# A Nanobody Against a Bacterial PIN Domain-Containing Protein, Variant by Variant

Target, a bacterial PIN domain-containing protein: MLKVVLDTNVLISAILFGGKPRQILEKAIRGEIRLCLSEPILEELGGVLRRSKFDYSPEMIQFILTELTGIADFVNPSETIDIVLEDPDDNRILECAVGAEANYIITGDFHLRKLSRYRNIEVLNVVEFLTRYS

Starting binder, a nanobody numbered sequentially along its chain: QVQLQESGGGLVQAGGSLRLSCAAAGRIDSGYSMGWFRQAPGKEREFVGTMGLSSGSTYYADSVKGRFIISRDNAKNTVYLQMNSLKPEDTAVYYCAAGILGVISPEQARYWGQGTQVTVSS

Predicted structure:
């Protein structure tokens, strides 16, 4: 079964706006892929939700995060990665992907996208992934 | 495809209780949530409460906390809304919905029921 890591912006799009990013979460819910998360990604996601314009209460945010952890495989990355100097949060995505032994990172982020591949992990955007695994 | 059907609506006096049922025909993946919305005439559909089907966790709108309880029966593929201490302002058509990550807004719903009327008289 494919293991994937979604960057924070893809997760936010899936949660708040739907569309193609949400289709990836639905694949994880159906057991077609294994969504991988780590605590740093979850913390960044919680922070973005607290700052959102949709006026989410702390209780609502916690409920959403709990539901997300219920559909994901949690990893505790042991390796520190610092190869993306321009955006340290991209390194947290790489750390999660390496720790999970993921097949794909799904992101629109320029710095991760220009890597194309990190070790055995391929970097795709949402459209590329869904085209390949629709 | 999943089809949802609500039942159990009716007329009740203020202070009374009703239990709504939402029966699902078809498979709902356990990663989904099932929730309840309601709509009074001329008003927007409003969130009532939800349950994560895998976690069993619940979340309720402030206006119903402590009065409404969501439960489920996995053997019958059914989710319930126990409505206690009913008030006239609870009068609405109640809709069951299923969707991802809590189904807290209508946009998160993948599937909707047809609705059941609840009328609370003073």

Every structure here, and the direction of every change in binding, is computed; none has been confirmed by measurement.

1. The first variant makes two replacements in the binder's third loop: glutamine 108 to lysine and arginine 110 to alanine. Gln108 grazes the target's Ile15 and Arg22, and Arg110 comes near its Glu26. With the starting design as the baseline, the pair is predicted to keep affinity for the target about the same, so neither replacement is carried forward. Lys108 hydrogen-bonds through its side chain to the backbone of Ile15 and rests against Arg22, while Ala110 touches nothing steadily. The binder's Asp29 loses Arg30 and its Ile104 loses Phe63, so gains and losses may simply offset.

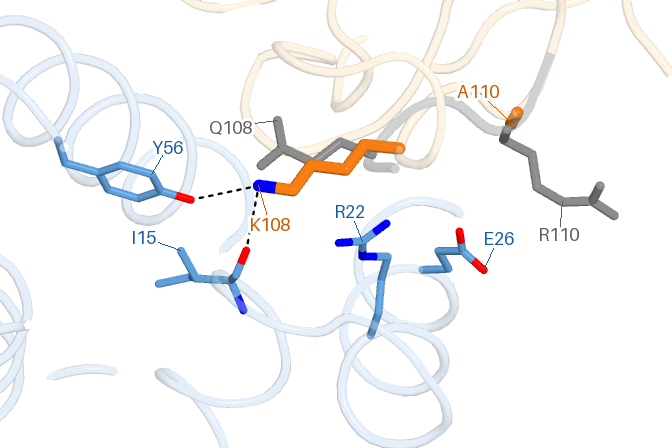
Glutamine 108 to lysine and arginine 110 to alanine, with old side chains in gray, new ones in orange, and the target's Ile15, Arg22, Glu26 and Tyr56 in blue. These views use one predicted model apiece and draw its polar contacts as dashes; only those that persist from model to model count as bonds in the text.

2. This variant changes tyrosine 32 to valine and serine 33 to aspartate in the first loop, and tyrosine 59 to aspartate at the second. Tyr32 packs against the target's Ile29, and Ser33 lies near Glu67. Tyr59 hydrogen-bonds to Ser57 and covers Glu59, Met60 and Phe63. In terms of binding, the trio is predicted to be a large step backward from the best design so far, which stays as it was. The model settles on no reliable pose, so new contacts cannot be read. One plausible factor is charge: both aspartates replace residues that sit close to target glutamates.

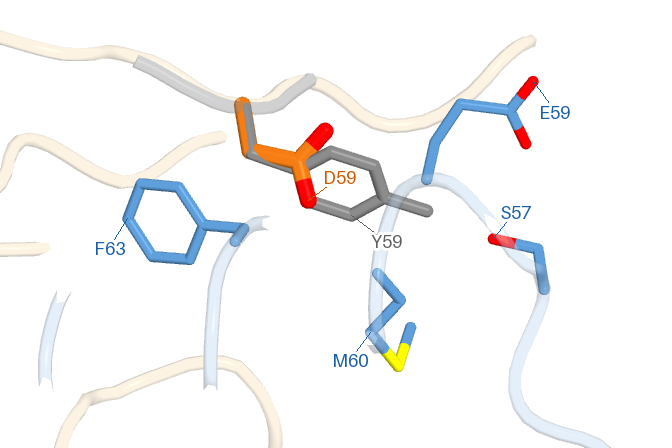
Tyrosine 59 to aspartate, with the variant laid onto the earlier design's pose, near the target's Ser57, Glu59, Met60 and Phe63.

3. Here threonine 58, in the second loop, goes to tyrosine, and isoleucine 100, in the third, goes to phenylalanine. Thr58 only brushes the target's Phe63; Ile100 packs on Arg22 and Ile29. If the pair is introduced, the predicted verdict for binding is impairment, and the baseline is kept. Tyr58 still only brushes Phe63. Phe100 keeps both of its partners and adds Glu26, yet the binder's Ile104 lets go of Phe63. The larger ring may disturb its neighbors, but the contacts alone do not settle the matter.

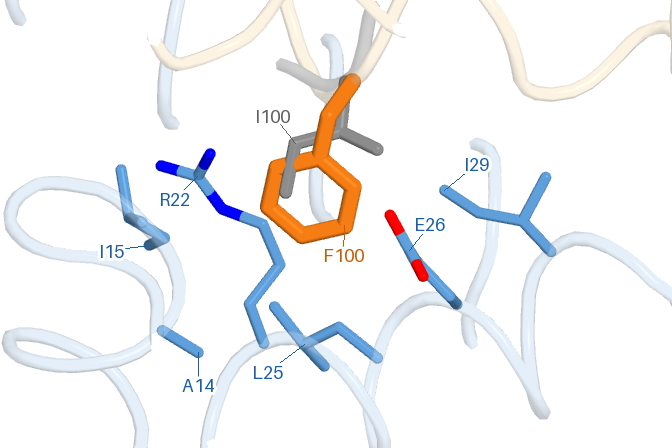
Isoleucine 100 to phenylalanine, near the target's Ala14, Ile15, Arg22, Leu25, Glu26 and Ile29.

4. Two neighbors in the third loop change: isoleucine 100 to valine and leucine 101 to tyrosine. Ile100 packs on the target's Arg22 and Ile29, while Leu101 lies against Ile15, Leu25, Glu67 and Leu68. Grafting both onto the best design so far is predicted to loosen its grip on the target severely, and they are dropped. Val100 holds the same two partners as before. Tyr101 keeps Ile15, Leu25 and Leu68 but loses Glu67, and Ile104 loses Phe63. Tyrosine's bulk may suit this largely greasy surface less well than leucine does.

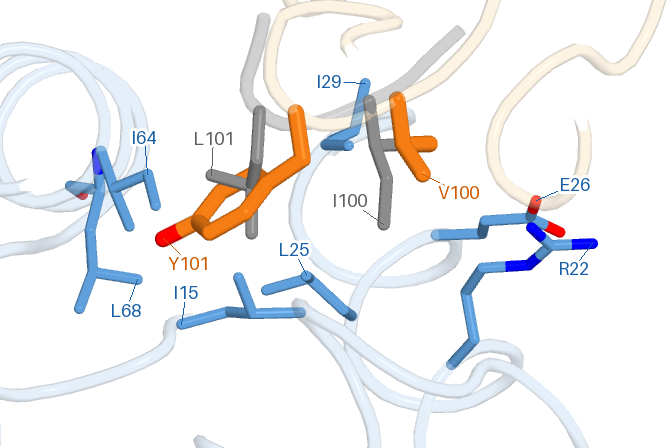
Leucine 101 to tyrosine and isoleucine 100 to valine, near the target's Ile15, Arg22, Leu25, Glu26, Ile29, Ile64 and Leu68.

5. Three third-loop replacements come together: leucine 101 to glutamine, isoleucine 104 to lysine, and glutamate 107 to histidine. Leu101 covers the target's Ile15, Leu25, Glu67 and Leu68; Ile104 covers Met60, Phe63 and Ile64; Glu107 hydrogen-bonds to Arg22 through its backbone. Looking at the trio, the predicted call is reduced binding, and the baseline stands. Gln101 retains only Glu67. Lys104 packs on Tyr56 and Met60, and its side chain hydrogen-bonds to the backbone of Asp55. His107 keeps the backbone bond. Polar side chains probably repay too little of the lost hydrophobic contact.

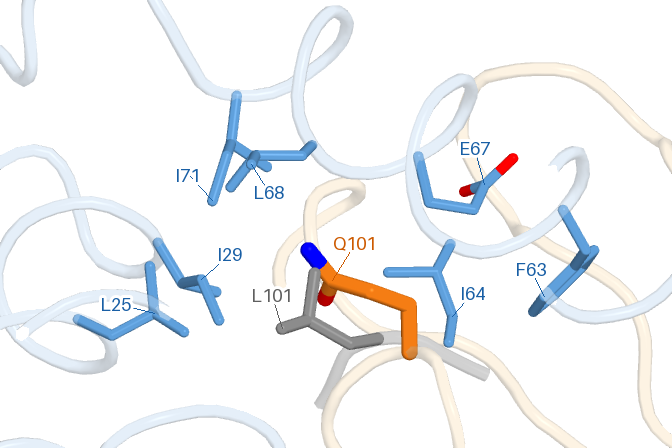
Leucine 101 to glutamine, near the target's Leu25, Ile29, Phe63, Ile64, Glu67, Leu68 and Ile71.

6. Leucine 101 is replaced again, now by valine, along with isoleucine 104 to glutamate. The old residues are those of the previous variant, with the same hydrophobic partners. The binder is altered at both positions, and its grip on the target is predicted to be loosened; neither replacement is kept. Val101 reaches Ile64 and Glu67, Glu104 touches only Met60, and Asp29 loses Arg30. The likely reason is lost greasy contact, since valine is smaller than leucine and glutamate is charged.

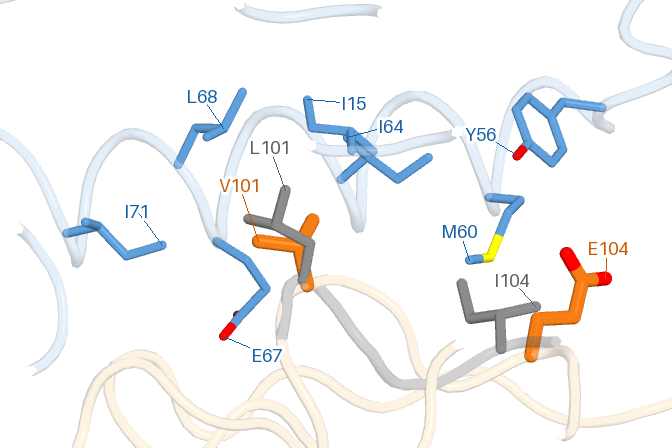
Leucine 101 to valine and isoleucine 104 to glutamate, near the target's Ile15, Tyr56, Met60, Ile64, Glu67, Leu68 and Ile71.

7. Each loop region takes one replacement: glycine 31 to leucine, tyrosine 59 to valine, and glutamine 108 to tyrosine. Gly31 grazes the target's Ile29 and Ile71, Tyr59 has its bond to Ser57 and its packing on Glu59, Met60 and Phe63, and Gln108 grazes Ile15 and Arg22. With the best design so far as the baseline, the trio is predicted to lower affinity for the target, so it is set aside. Leu31 packs on Ile29. Tyr108 packs on Ile15 and Arg22, and its side chain bonds to the backbones of Ile15 and Leu16. The binder's Phe47 gains Met60, but Asp29 loses Arg30 and Ile104 loses Phe63. Val59 keeps its packing but cannot replace tyrosine's hydrogen bond, which may matter here.

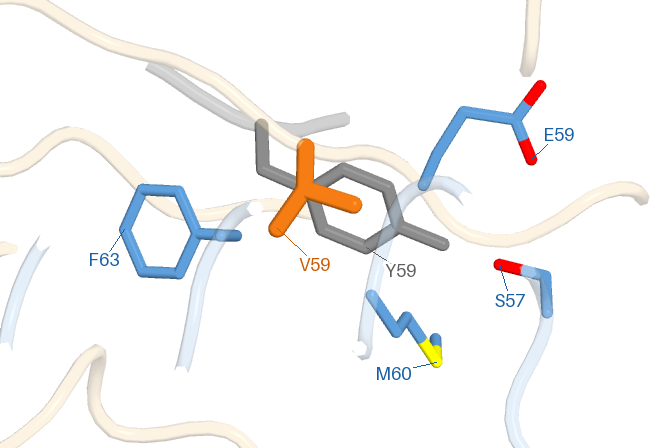
Tyrosine 59 to valine, near the target's Ser57, Glu59, Met60 and Phe63.

8. Tyrosine 59 changes to leucine and leucine 101 to arginine. Tyr59 still has its bond to the target's Ser57 and its three packing partners; Leu101 sits on Ile15, Leu25, Glu67 and Leu68. In terms of binding, the pair is predicted to be a large step backward from the best design so far, which remains the starting design. Leu59 keeps the packing without the bond. Arg101 packs on Glu67 and Ile71, and its side chain bonds to the backbone of Gly70. Tyr32, Phe47 and Leu53 gain contacts, while Ser55 loses Glu67 and Ser57 loses Phe63. Putting a charge where leucine met hydrophobic residues is probably costly, despite the opposite charge of Glu67.

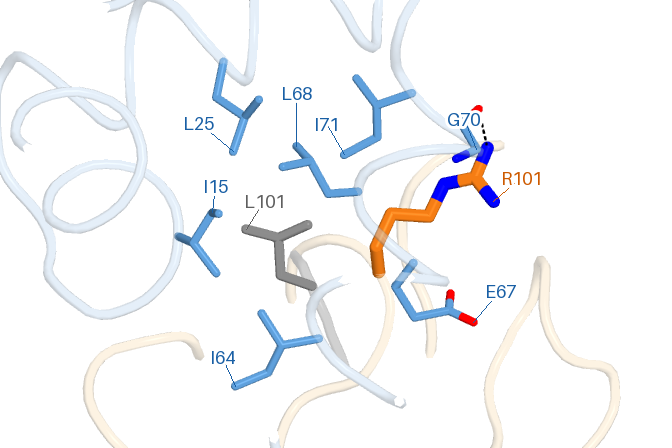
Leucine 101 to arginine, near the target's Ile15, Leu25, Ile64, Glu67, Leu68, Gly70 and Ile71.

9. This variant takes threonine 50, in the second loop, to phenylalanine, and in the third loop isoleucine 104 to proline and glutamine 108 to leucine. Thr50 packs on the target's Phe63; Ile104 on Met60, Phe63 and Ile64; Gln108 barely meets Ile15 and Arg22. If the trio is introduced, the predicted verdict for binding is improvement, and all three are carried forward. Phe50 only skims Phe63, Pro104 packs on Tyr56 and Met60, and Leu108 packs on Phe17 and Arg22. Phe47 gains Met60, and the backbone bond to Arg22 passes from Glu107 to Ile100. Leu108's added hydrophobic contact may help, though the three effects cannot be separated.

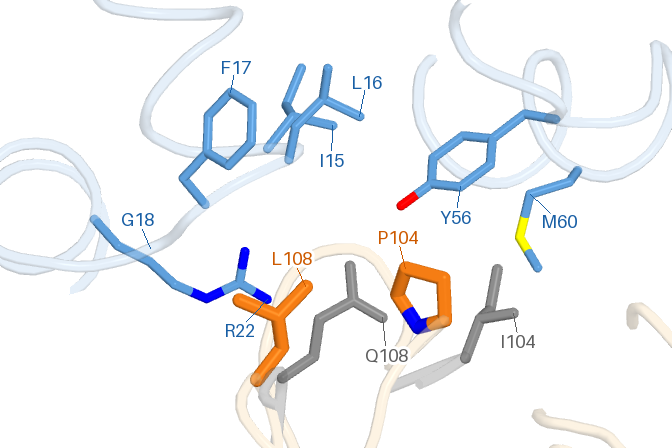
Glutamine 108 to leucine and isoleucine 104 to proline, near the target's Ile15, Leu16, Phe17, Gly18, Arg22, Tyr56 and Met60.

10. Aspartate 29 in the first loop changes to tyrosine, and serine 57 in the second to leucine. Asp29 rests on the target's Ile29, and Ser57 on Phe63. Grafting both onto the best design so far is predicted to tighten its grip on the target, so both join it. Tyr29 packs on Ile29 and Arg30, and Leu57 on Phe63 and Thr66. Phe50 now packs on Phe63, and the backbones of Ser54 and Ser55 bond to Glu67, although Phe47, Ile100 and Pro104 each give up a contact. Two larger side chains, each covering more of the target, are a reasonable explanation.

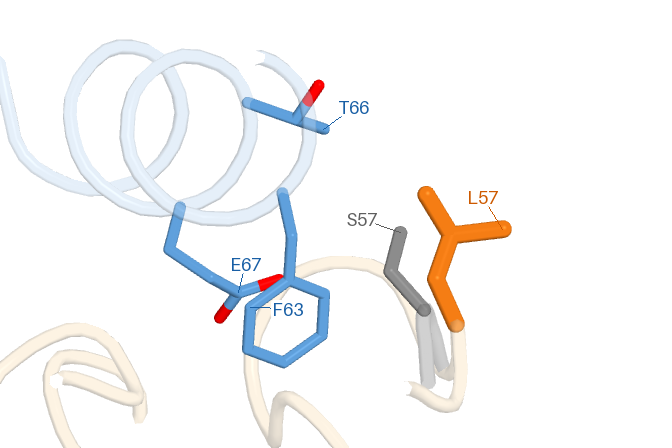
Serine 57 to leucine, near the target's Phe63, Thr66 and Glu67.

11. Two serines are introduced, replacing glycine 31 and leucine 108. Gly31 grazes the target's Ile29 and Ile71; Leu108 now packs on Leu16 and Arg22 and bonds to Arg22 through its backbone. Looking at the pair, the predicted call is severely reduced binding, and it is not adopted. Ser108 barely reaches Arg22, Ser31 only grazes Ile29, and Tyr29 loses both of its partners, although Ser33 gains a hydrogen bond to Glu67. Serine is small and polar, so it probably cannot replace leucine's hydrophobic cover.

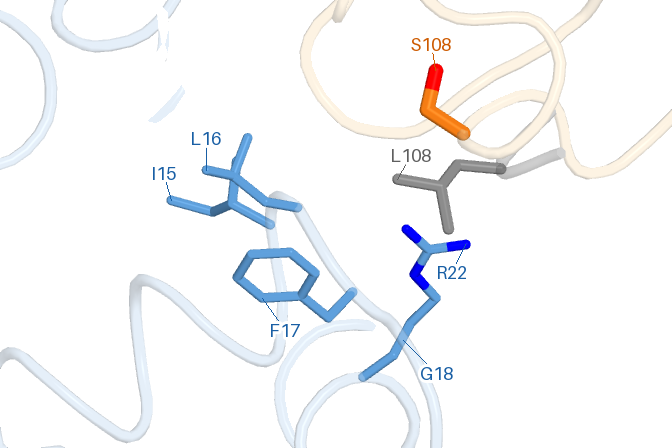
Leucine 108 to serine, near the target's Ile15, Leu16, Phe17, Gly18 and Arg22.

12. Phenylalanine 50 goes to leucine, glycine 52 to tyrosine, and leucine 108 to methionine. Phe50 packs on the target's Phe63, Gly52 lies close to Phe63 and Glu67, and Leu108 holds Leu16 and Arg22. The binder is altered at all three positions, and its grip on the target is predicted to be greatly loosened; the baseline is unchanged. No trustworthy pose emerges, so there are no new contacts to interpret. A large tyrosine in place of glycine may crowd the second loop, but this variant cannot single it out.

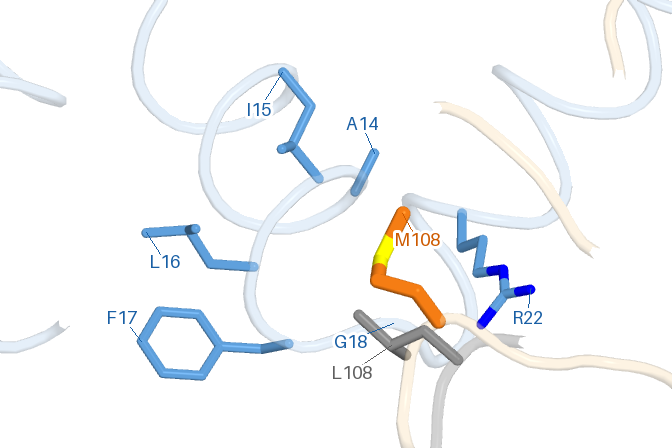
Leucine 108 to methionine, near the target's Ala14, Ile15, Leu16, Phe17, Gly18 and Arg22.

13. Glycine 52 is replaced by phenylalanine and tyrosine 59 by histidine. Gly52 sits near the target's Phe63 and Glu67, and Tyr59 keeps its bond to Ser57 and its packing on Glu59, Met60 and Phe63. With the best design so far as the baseline, the pair is predicted to lower affinity for the target, and it goes no further. The whole pose shifts. Phe52 packs on Met60, Phe63 and Ile64; His59 packs on Tyr56 and bonds through its side chain to the backbone of Phe54. Phe50 trades Phe63 for Tyr56 and Met60, Tyr32 gains Glu26, and Ser54 and Ser55 lose Glu67. The bulk added at position 52 may force this rearrangement.

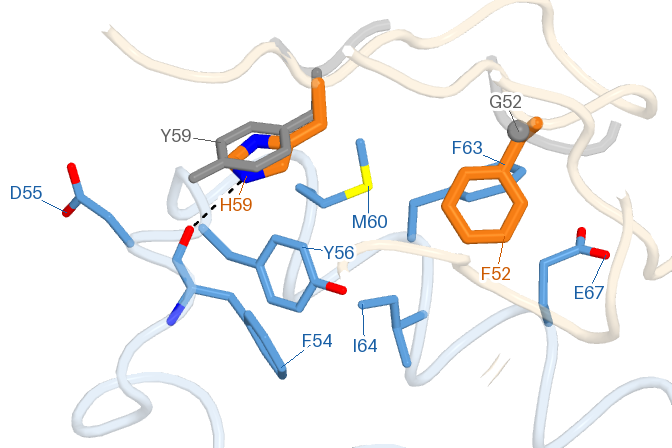
Tyrosine 59 to histidine and glycine 52 to phenylalanine, with the old binder laid onto the new pose, near the target's Phe54, Asp55, Tyr56, Met60, Phe63, Ile64 and Glu67.

14. Tyrosine 59 becomes glycine and leucine 108 becomes isoleucine. Tyr59 has the same four target partners as before, and Leu108 packs on Leu16 and Arg22 with its backbone bonded to Arg22. In terms of binding, the pair is predicted to be a large step backward from the best design so far, and neither is retained. Gly59 makes no steady contact, Ile108 keeps only the backbone bond, and Ser54 loses its bond to Glu67. Glycine has no side chain to fill tyrosine's place, which probably accounts for part of the loss.

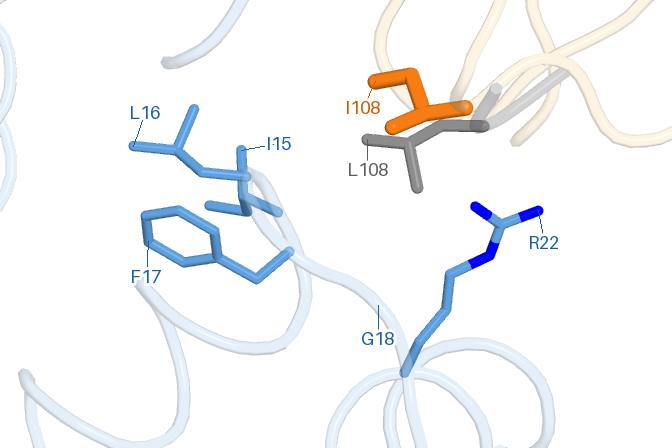
Leucine 108 to isoleucine, near the target's Ile15, Leu16, Phe17, Gly18 and Arg22.

15. Tyrosine 32 changes to leucine, phenylalanine 50 to threonine, and arginine 110 to aspartate. Tyr32 packs on the target's Ile29, Phe50 on Phe63, and Arg110 lies near Glu26. If the trio is introduced, the predicted verdict for binding is impairment, so the baseline remains. Leu32 finds no steady partner, Thr50 still packs on Phe63, and the backbones of Ser54 and Ser55 lose Glu67. Asp110 brings a negative charge close to the negative Glu26, a likely source of repulsion.

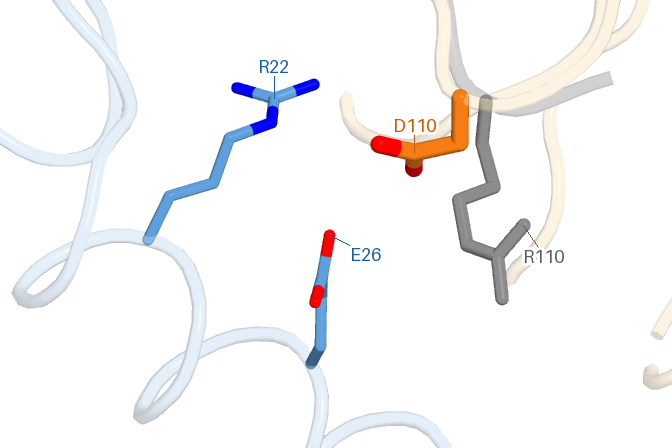
Arginine 110 to aspartate, near the target's Arg22 and Glu26.

16. Serine 30 in the first loop goes to tyrosine, and glycine 102 in the third to arginine. Ser30 grazes the target's Glu67 and Ile71; Gly102 grazes Met60 and Phe63. Grafting both onto the best design so far is predicted to leave its grip on the target about the same, and they are not carried forward. Arg102 packs on Ile15 and the oppositely charged Glu67, while Tyr30 only skims Gly70 and Ile71. Tyr32 gains Glu26, but Leu101 loses Ile15, and the backbone bonds from Ser54 and Ser55 to Glu67 give way to a single bond from Ser54. The new contacts may merely replace old ones.

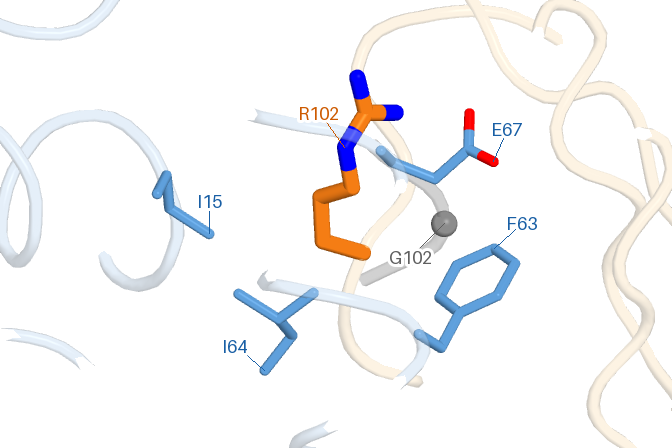
Glycine 102 to arginine, near the target's Ile15, Phe63, Ile64 and Glu67.

17. Glycine 52 is replaced by asparagine and valine 103 by isoleucine. Gly52 lies near the target's Phe63 and Glu67; Val103 packs on Ile15 and Ile64. Looking at the pair, the predicted call is severely reduced binding, and the best design so far is kept. Asn52 packs on Phe63 and Glu67 and hydrogen-bonds to Glu67, but Ser54 and Ser55 lose their backbone bonds to that residue. Ile103 has no steady contact, and Leu57 loses Thr66. Phe50 gains Met60, and the backbones of Ile100 and Gly102 gain Arg22. The gains do not explain so large a drop; the loss of Val103's hydrophobic contacts may contribute.

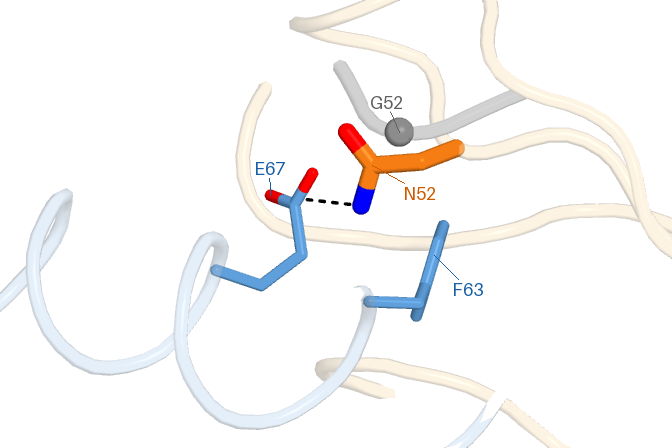
Glycine 52 to asparagine, near the target's Phe63 and Glu67.

18. Phenylalanine 50 goes to threonine, and serine 105 in the third loop to arginine. Phe50 packs on the target's Phe63, and Ser105 touches nothing steadily. The binder is altered at both positions, and its grip on the target is predicted to be tightened; both are carried forward. Thr50 still packs on Phe63. Arg105 packs on Phe54, hydrogen-bonds to Tyr56, and bonds through its side chain to the backbone of Leu16. Tyr32 gains Glu26, Phe47 gains Met60, and Ile100's backbone gains Arg22, while Ser54 and Ser55 lose their backbone bonds to Glu67 and Leu108 loses Leu16. A long, polar arginine probably helps by reaching partners that serine could not.

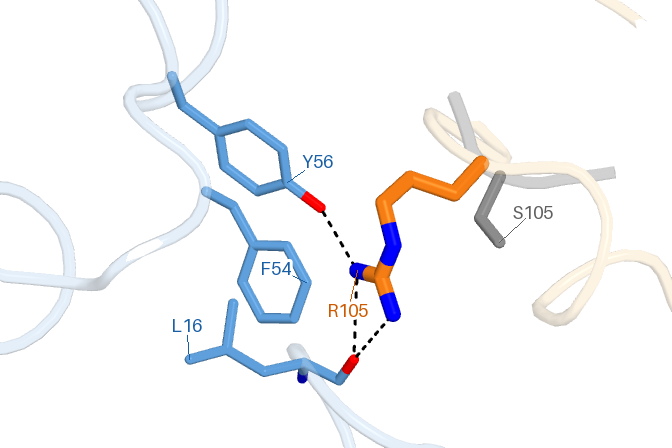
Serine 105 to arginine, near the target's Leu16, Phe54 and Tyr56.

This last variant is the best overall, and it is predicted to bind far better than the starting design. It differs from the start by Tyr29, Leu57, Pro104, Arg105 and Leu108, with position 50 back to threonine.

Final design: QVQLQESGGGLVQAGGSLRLSCAAAGRIYSGYSMGWFRQAPGKEREFVGTMGLSSGLTYYADSVKGRFIISRDNAKNTVYLQMNSLKPEDTAVYYCAAGILGVPRPELARYWGQGTQVTVSS

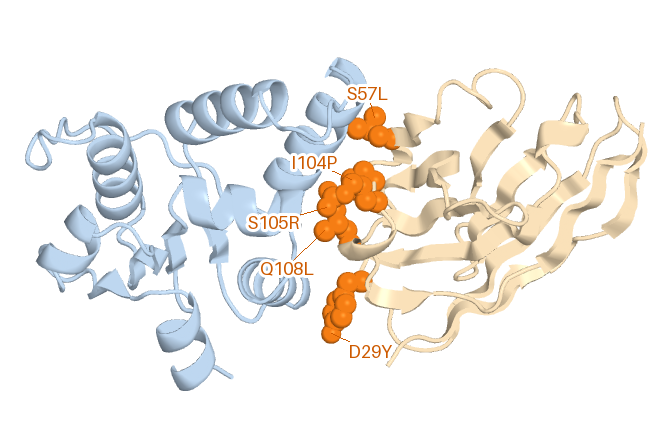
The whole final complex, with the target in pale blue, the binder in pale orange, and the side chains that differ from the start as orange spheres.

## What this target wants from a binder

The predictions favor a mostly hydrophobic and aromatic interface with a few well-placed polar contacts. Because replacements always came in groups, these lessons are tendencies, not isolated effects.

At position 59, keep tyrosine: aspartate, valine, leucine, histidine and glycine all appear in variants predicted to be weaker. At 101, keep leucine, since tyrosine, glutamine, valine and arginine fare no better. Isoleucine at 100 and tyrosine at 32 also look worth keeping, on thinner evidence.

Position 108 favors leucine. Serine, methionine and isoleucine all accompany large predicted losses, so being hydrophobic is not enough by itself. Tyrosine at 29 and leucine at 57 arrive together in a predicted gain, and both widen contact with the target. At 104, proline belongs to a favored group, whereas lysine and glutamate do not. At 105, a long arginine suits the polar partners within reach.

Position 50 is unresolved: both phenylalanine and threonine occur in favored designs. Avoid filling glycine 52, because tyrosine, phenylalanine and asparagine there all accompany predicted losses. Avoid, too, placing negative charge near the target's Glu26, Glu59 or Glu67.